Mutating an antibody against an actinomycete cysteine methyltransferase

The target was a cysteine methyltransferase from Actinomycetes, possibly just one domain of the protein. The binder was an antibody Fv, numbered here sequentially along each chain.

Target sequence: MFDAVERIPAGRVSTYGAVGRLVGVGPRRVARALSRGGAAVPWYRVVRADGTAAEPVRARQLELLAGEGVPVRGSRVDLAAVGWP

Starting antibody: VH: EVQLQESGPSLVKPSQTLSLTCSVTGDSIKYHLSSWIRKFPGNKLEYMGYILGRGSTDYHPSLKSRISITRDTSKNQYYLQLNSVTTEDTATYYCARSVVFYWGQGTSVTVSS VL: DIVLTQSPATLSVTPGDSVSLSCRASQSVRSNLHWYQQKSHESPRLLIKYASTLESGIPSRFSGSGSGTDFTLSINSVETEDFGMYFCQQNYNGLVTFGGGTKLEIK

In silico complex, binder last:
């Protein structure tokens, strides 16, 4: 799972569901794994299906995404522009 | 306003290490992707790599064996080292921000005996 | 590597003309294509991001279109300050690449 997150290119964004499909698990298991041990990977490149950041880290996640050039409108990532894969 | 300024030597001898500094003002590099890009004579641009505020890097595959990008968040600076340079490394070097690039001023580097 | 091919290499025009510059990718980059202008003795300046989004502060005579593999930068009624180099760039699959550039020059 963490290897899949490492493969997300800078400036691109995936969802918990999309990562889960790559590795064969559900989106909640992806979210749990990243919250527990994701600090060493680009965890902030993974968002909810509607483009919103996870609650506990929302402000920091959006700041990190903006710092890579990811378009953010109304606290929502434009997944049509930057969704990965 | 965010500004990026490159500094370092304008002349380096073959086989030496090229060392450049990017000084950033107006915002912290801690939360941004920090890049190096070079432009060869003839207007060819090459992306060299980046460093994240958390310290992780990603390098162009052709440069991996001789490139190092580092940073000092307390000085708001990041650095390029390119080892074992040849005349083919003669270029204008830019620091840049993001992967949708906002460019620094550029610094011309000549590699010559 | 995703190769970006820009055409034409040089475009000679008179101020007031409208022009289109082409960038073609060797494989789809969806909309992850960006356009820059570089005038003599200046750094590149971002014009268009994500194929069609005009960067703040860029004149509205610039526009971008396309998706996938074929992209166009259009300049409606070229002004004298528009002459210089134009580059496209993609960031789709991690390895950033640039096009070879189009030189826009006065006829």
């Amino acid at each position: 799972m963490f290897d899949a997150v490492e493969r997300i290119p800078a400036g691109r964004v995936s969802t918990y569901g999309a990562v889960g499909r790559l590795v064969g698990v559900g989106p909640r298991r992806v979210a749990r794994a990243l919250s527990r041990g994701g600090a060493a990977v680009p965890w902030y490149r993974v968002v909810r299906a509607d483009g919103t950041a996870a609650e506990p880290v929302r402000a920091r996640q959006l700041e990190l995404l903006a710092g890579e050039g990811v378009p953010v409108r109304g606290s929502r990532v434009d997944l049509a522009a930057v969704g990965w894969p | 306003e965010v500004q990026l300024q490159e500094s370092g030597p304008s002349l380096v001898k073959p086989s030496q290490t090229l060392s450049l500094t990017c000084s950033v003002t107006g915002d912290s590099i801690k939360y941004h992707l920090s890049s190096w890009i070079r432009k060869f004579p003839g207007n060819k641009l090459e992306y060299m790599g980046y460093i994240l505020g958390r310290g992780s890097t990603d390098y162009h595959p052709s440069l991996k064996s001789r490139i190092s990008i580092t940073r000092d968040t307390s000085k708001n600076q990041y650095y390029l080292q390119l080892n074992s340079v040849t005349t083919e490394d003669t270029a204008t070097y830019y620091c840049a921000r993001s992967v949708v690039f906002y460019w620094g001023q550029g610094t011309s580097v000549t590699v010559s005996s | 590597d995703i190769v970006l091919t820009q055409s034409p290499a040089t475009l000679s025009v008179t101020p007031g003309d409208s022009v289109s510059l082409s960038c073609r990718a060797s494989q789809s980059v969806r909309s992850n294509l960006h356009w820059y202008q570089q005038k003599s003795h200046e750094s590149p300046r971002l014009l268009i991001k994500y194929a069609s989004t005009l960067e703040s502060g860029i004149p509205s005579r610039f526009s971008g279109s396309g998706s996938g593999t074929d992209f166009t930068l259009s300049i409606n009624s070229v002004e004298t300050e528009d002459f210089g180099m134009y580059f496209c760039q993609q960031n789709y699959n991690g390895l950033v690449t640039f096009g070879g550039g189009t030189k826009l020059e006065i006829k």

The site centered on the end of a target helix and the following loop, E63 to P71, flanked by P9 to R12, A39 to R45 and the C-terminal tail. All structures and outcomes here are model predictions, and none has been tested experimentally. Each mutant was compared with the working design, the best so far, which began as the starting antibody.

Following heavy-chain H32N + light-chain N32W + light-chain N93Y, predicted binding was greatly reduced. H32 had rested against target G67, light-chain N32 had hydrogen-bonded to the backbone of A81, and N93 had grazed P9 and R12. The mutant could not be placed reliably. Two new aromatic rings may have crowded the interface.

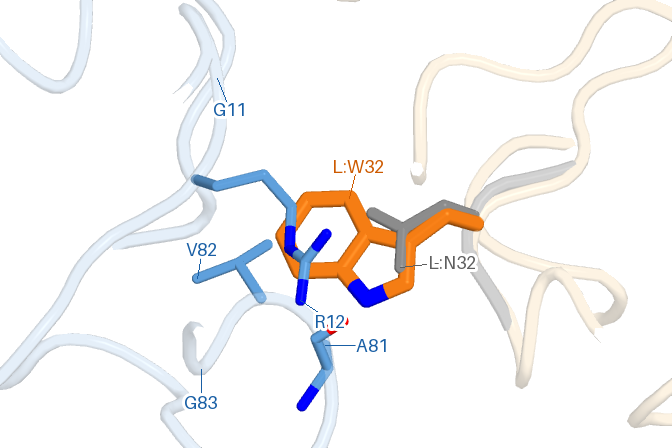
Light-chain N32W overlaid on the earlier pose near target R12, A81 and V82, with the old side chain gray, the new one orange and target residues blue. In every panel, a dashed line is a polar contact in that particular model; the description keeps to bonds found in a majority of the models.

After heavy-chain L33S + heavy-chain S98D + light-chain Y50P, the antibody was predicted to bind far more loosely. All three original residues had hydrogen-bonded to the target backbone between G67 and G69, and no dependable pose remained. Aspartate may have been unwelcome beside target E68, and proline could not replace the tyrosine ring on P71 and V82.

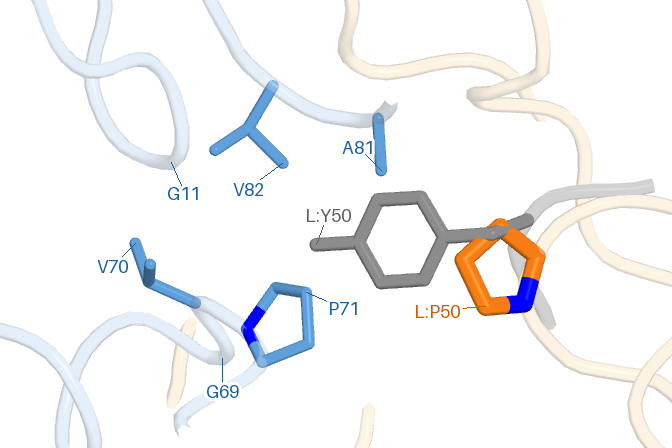
Light-chain Y50P overlaid on the earlier pose near target G69, P71 and V82.

With heavy-chain S98A, the antibody was expected to bind much less avidly. The serine had hydrogen-bonded to the backbone of target E68 and G69. Alanine lacks its hydroxyl, and losing those bonds plausibly explains why the complex became uncertain in this background.

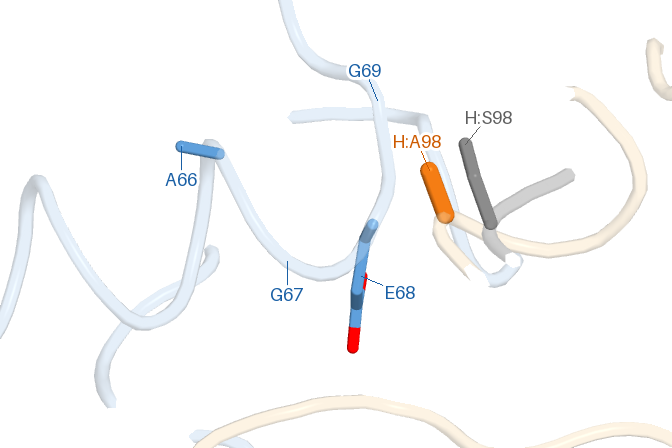
Heavy-chain S98A beside target E68 and G69.

The next change was heavy-chain L52V + heavy-chain V100H + light-chain Y92H, and the predicted outcome was a steep decline. L52 and V100 had only skimmed the target, whereas Y92 had lain against target R12 and bonded to it through the backbone. Histidine offers arginine a smaller ring, but without a settled pose no single cause stood out.

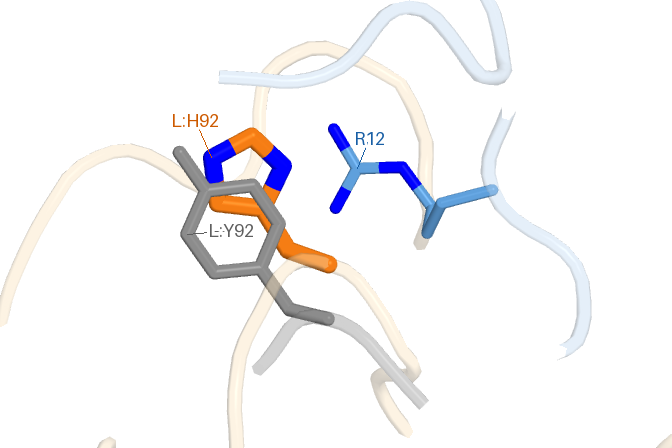
Light-chain Y92H beside target R12.

Within the antibody, heavy-chain L33T + light-chain Y50R + light-chain G94D sharply decreased predicted affinity. No convincing complex emerged. L33 had leaned on target E68, Y50 had covered P71 and V82, and G94 had brushed P9. Arginine probably suited the nonpolar P71 and V82 poorly, though it was not tested alone.

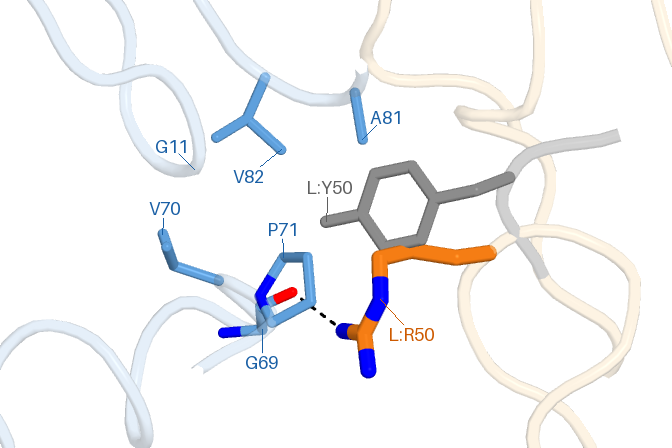
Light-chain Y50R beside target G69, P71 and V82.

In CDR-L3, light-chain G94R left predicted binding about as it was. Arginine, like glycine, made only glancing contact with target P9, suggesting spare room at this edge. The starting antibody remained the working design.

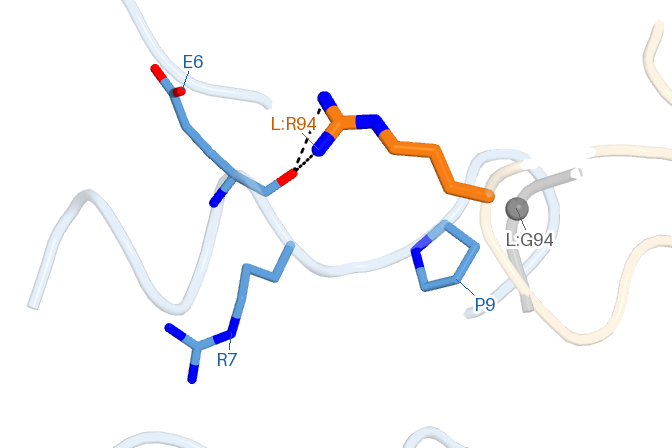
Light-chain G94R near target E6, R7 and P9.

Following heavy-chain L33N + L52D + S98A, computed binding was reduced. N33 kept leucine's backbone bond to target G67 and its contact with E68. D52 formed a salt bridge with R45, and heavy-chain R54 gained contact with P42 and Y44. A98 sat against E68 without serine's hydrogen bonds, a loss the gains may not have covered.

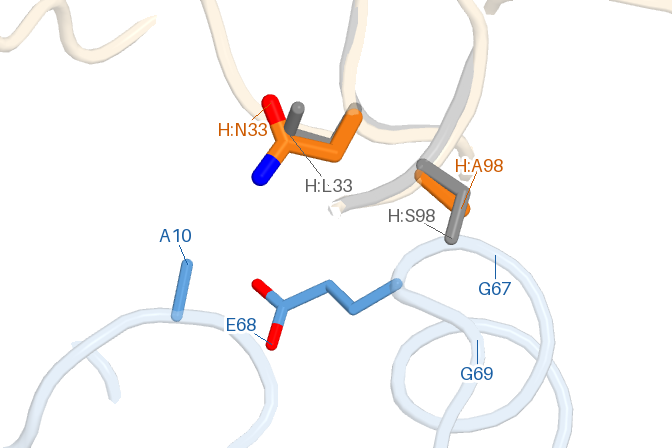
Heavy-chain L33N + S98A near target G67, E68 and G69.

After heavy-chain Y31R + heavy-chain S98A + light-chain G94R, the antibody was predicted to bind tighter. Y31 had rested on target E63 and L64; arginine gave up L64 but formed a salt bridge with E63. A98 touched E68, R94 grazed E6 and P9, and heavy-chain H32 lost its contact with G67.

The charge pair is a tempting explanation, since the other two mutations had not helped singly, but Y31R was never isolated. Serine's hydroxyl was evidently dispensable in this combination. All three mutations entered the working design.

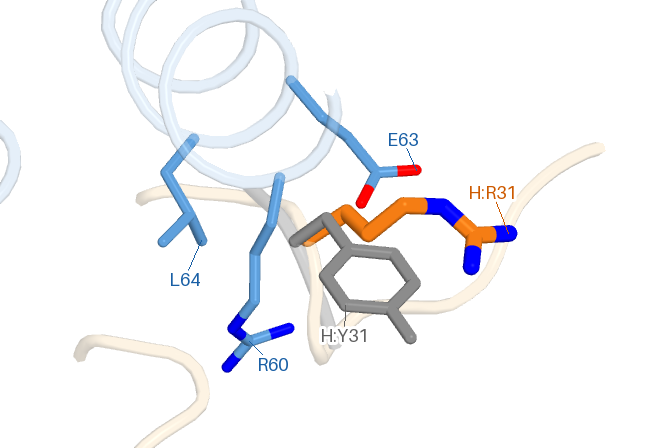
Heavy-chain Y31R beside target R60, E63 and L64.

With heavy-chain L33Y, the antibody was expected to bind far less avidly. Leucine had nestled against target E68 while its backbone bonded to G67. The smaller asparagine had preserved both contacts, but tyrosine gave no reliable pose, suggesting that the ring was too bulky.

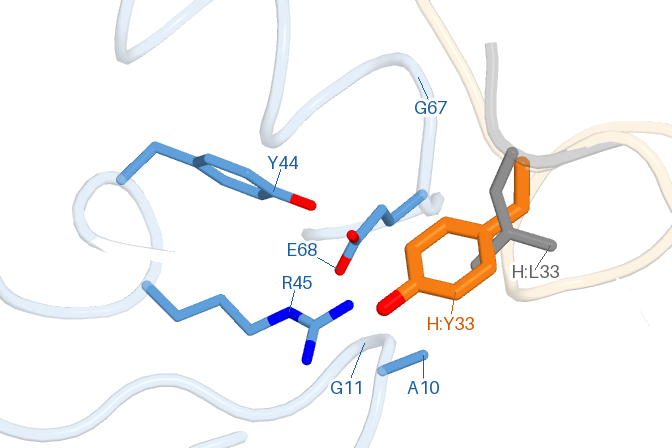
Heavy-chain L33Y overlaid on the earlier pose near target R45, G67 and E68.

Another mutant carried heavy-chain L52K + heavy-chain R54F + light-chain Y50D, and the modelled outcome was a large decline. Its position on the target was unresolved. Lysine may have been repelled by target R45, phenylalanine replaced an arginine lying against V41, and aspartate removed the ring covering P71 and V82. Any of these could have contributed.

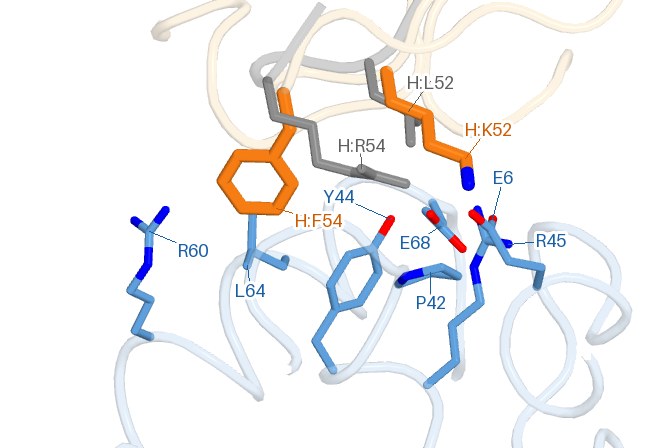
Heavy-chain R54F + L52K overlaid on the earlier pose near target P42, Y44, R45 and E68.

Within the light chain, R94L greatly decreased predicted affinity. Leucine actually made fuller contact with target P9 than arginine had, so the contacts do not explain the drop. Arginine's charge near E6 may have mattered in this background, although glycine had done about as well in the starting antibody.

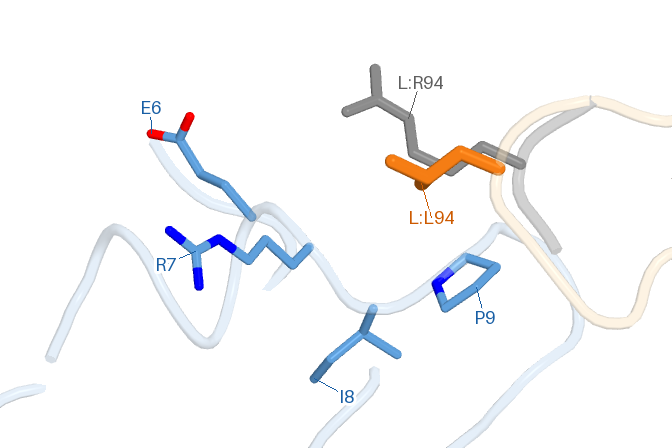
Light-chain R94L near target E6, R7 and P9.

In CDR-H2, heavy-chain Y50R severely weakened computed binding. The tyrosine had rested on target A10, and the mutant found no clear placement. Swapping a flat ring for a positive charge close to target R45 probably cost packing and added repulsion.

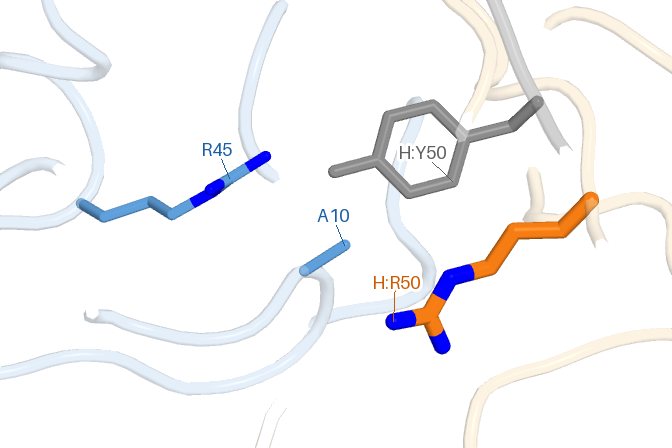
Heavy-chain Y50R beside target A10 and R45.

Following light-chain N32R, predicted binding was much reduced. In the working design, this asparagine made only slight contact with target R12, A81 and V82. Arginine left the pose uncertain, as the tryptophan-containing mutant had. A long side chain may not fit here, especially a positive one beside R12.

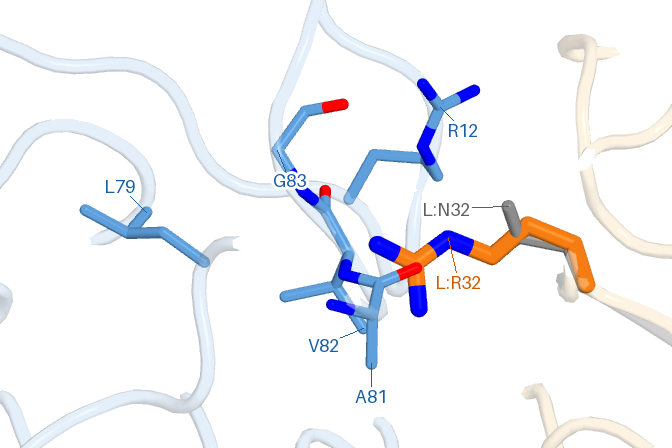
Light-chain N32R overlaid on the earlier pose near target R12, A81 and V82.

After heavy-chain R54H + light-chain Y92D + light-chain R94W, the antibody was predicted to bind far more weakly. The mutations removed the side chains lying against target V41 and R12 and the arginine near E6. Aspartate might have paired with R12, but no trustworthy complex appeared, and the three effects could not be separated.

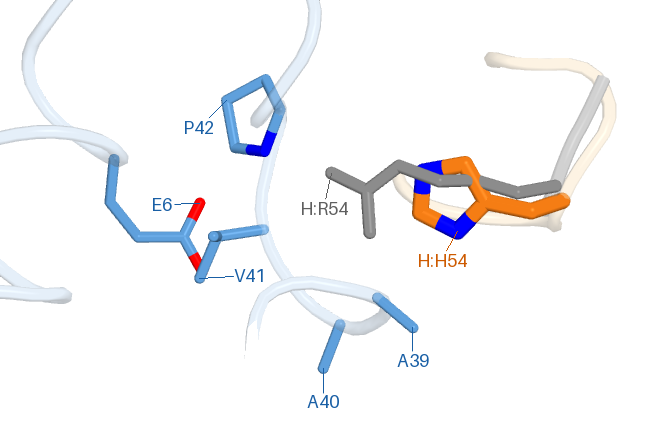
Heavy-chain R54H overlaid on the earlier pose near target A39 to P42.

With heavy-chain L52D alone, the antibody was expected to bind more avidly. Leucine had only skimmed target Y44, R45 and E68, whereas aspartate hydrogen-bonded to Y44, despite the nearby negative charge of E68. Heavy-chain R54 shifted from V41 to Y44, and the backbones of heavy-chain K30 and G53 bonded to target R60.

A short polar side chain seemed to seat these loops better. L52D, earlier part of a mutant that fared worse, joined the working design.

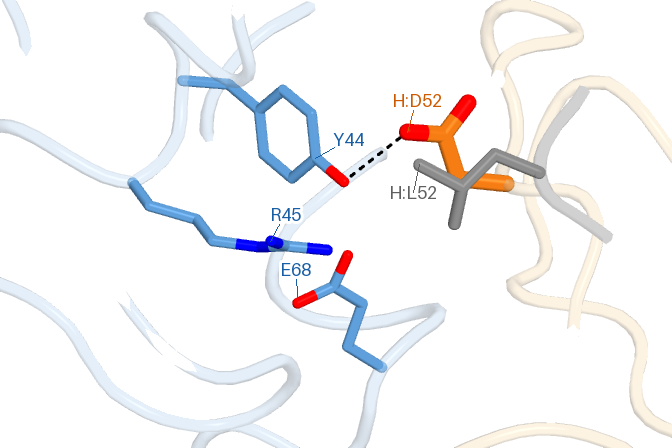
Heavy-chain L52D beside target Y44, R45 and E68.

The next change was heavy-chain D58Y + heavy-chain A98N + light-chain V96I, and the predicted outcome was an improvement. Asparagine extended alanine's contact with target E68 to include G69, perhaps filling the space better. Positions 58 and 96 had no lasting target contact before or after, but indirect effects could not be excluded. All three mutations were carried forward.

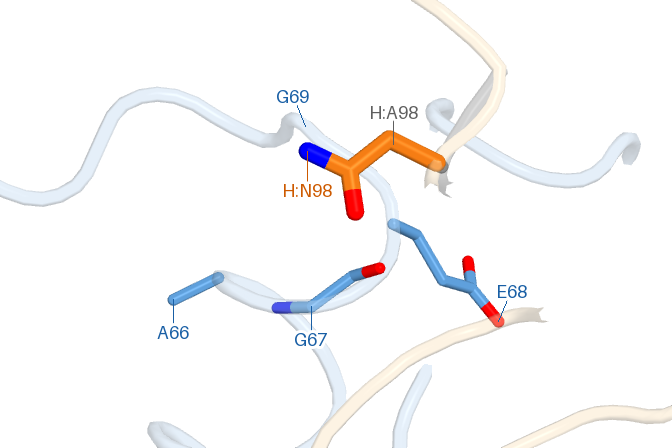
Heavy-chain A98N beside target E68 and G69.

Within the heavy chain, G53D sharply decreased modelled affinity. Aspartate replaced glycine's backbone bond to target R60 with a salt bridge and touched L64, while heavy-chain R54 gained contacts with A40 and P42. However, three other hydrogen bonds vanished: heavy-chain K30 to R60, Y50 to R45 and D52 to Y44. Adding a side chain probably displaced the loop, costing more than the charge pair returned.

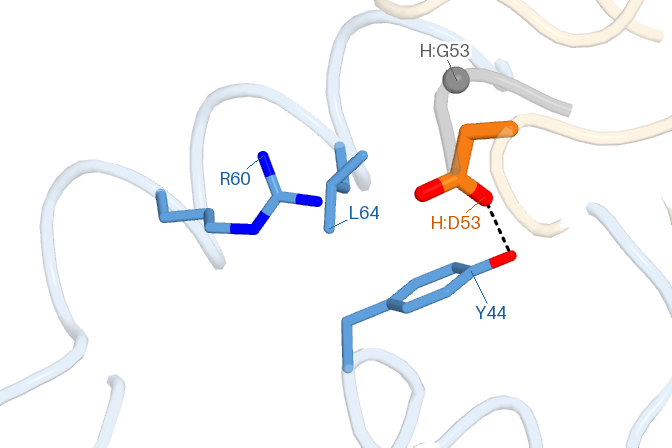
Heavy-chain G53D near target Y44, R60 and L64.

Across three loops, heavy-chain Y50W + heavy-chain V99R + light-chain R94E greatly weakened predicted binding. Y50 and V99 had both contacted target A10, with Y50 also bonding to R45 and V99 to the E68 backbone. R94 had by now settled against R7 and P9. The mutant had no dependable pose, possibly because two larger side chains crowded A10.

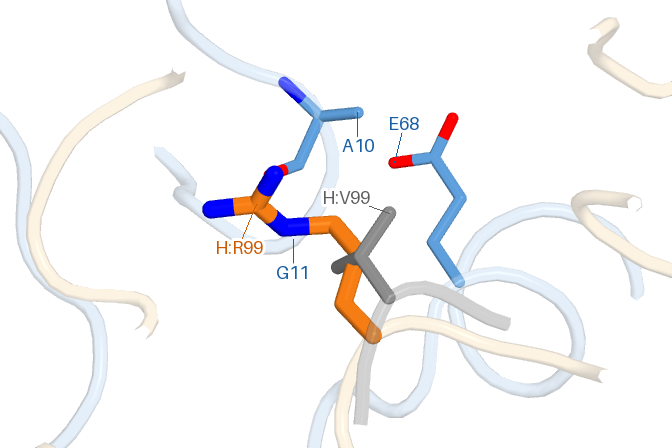
Heavy-chain V99R near target A10, G11 and E68.

The best design overall was therefore the working design carrying heavy-chain Y31R + L52D + D58Y + S98N and light-chain G94R + V96I. It was predicted to bind far better than the starting antibody, with a confidently modelled interface.

Final antibody: VH: EVQLQESGPSLVKPSQTLSLTCSVTGDSIKRHLSSWIRKFPGNKLEYMGYIDGRGSTYYHPSLKSRISITRDTSKNQYYLQLNSVTTEDTATYYCARNVVFYWGQGTSVTVSS VL: DIVLTQSPATLSVTPGDSVSLSCRASQSVRSNLHWYQQKSHESPRLLIKYASTLESGIPSRFSGSGSGTDFTLSINSVETEDFGMYFCQQNYNRLITFGGGTKLEIK

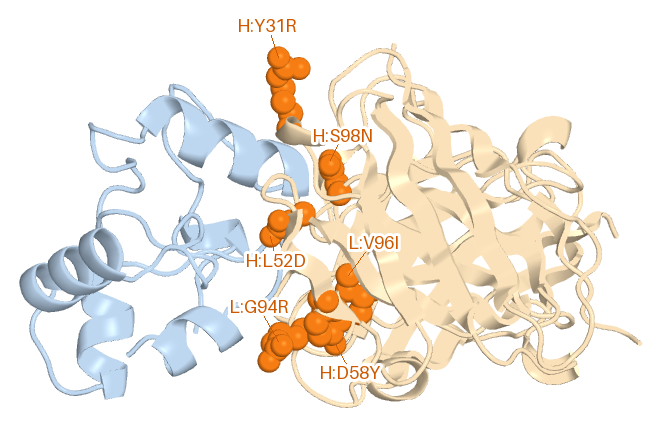
The final complex, with the target pale blue, the antibody pale orange and side chains that differ from the start as orange spheres.

For this target, the predictions favored a close fit along G67 to G69, with backbone hydrogen bonds from heavy-chain L33 and V99 and a compact neutral residue, asparagine in the best design, at heavy-chain 98. Around that center, they favored heavy-chain R31 pairing with target E63, D52 bonding to Y44, glycine at 53 beside R60, and R54 reaching the backbone of A39 and V41.

They also favored keeping three tyrosines: heavy-chain Y50 against target A10 and R45, light-chain Y50 over P71 and V82, and light-chain Y92 against R12. The evidence for the light-chain pair came only from combined mutations. At light-chain 94, arginine was preferred to leucine.

The predictions argued against bulk at heavy-chain 33, arginine at heavy-chain 50 or light-chain 32, and aspartate at heavy-chain 53, where one new salt bridge came at the expense of several hydrogen bonds.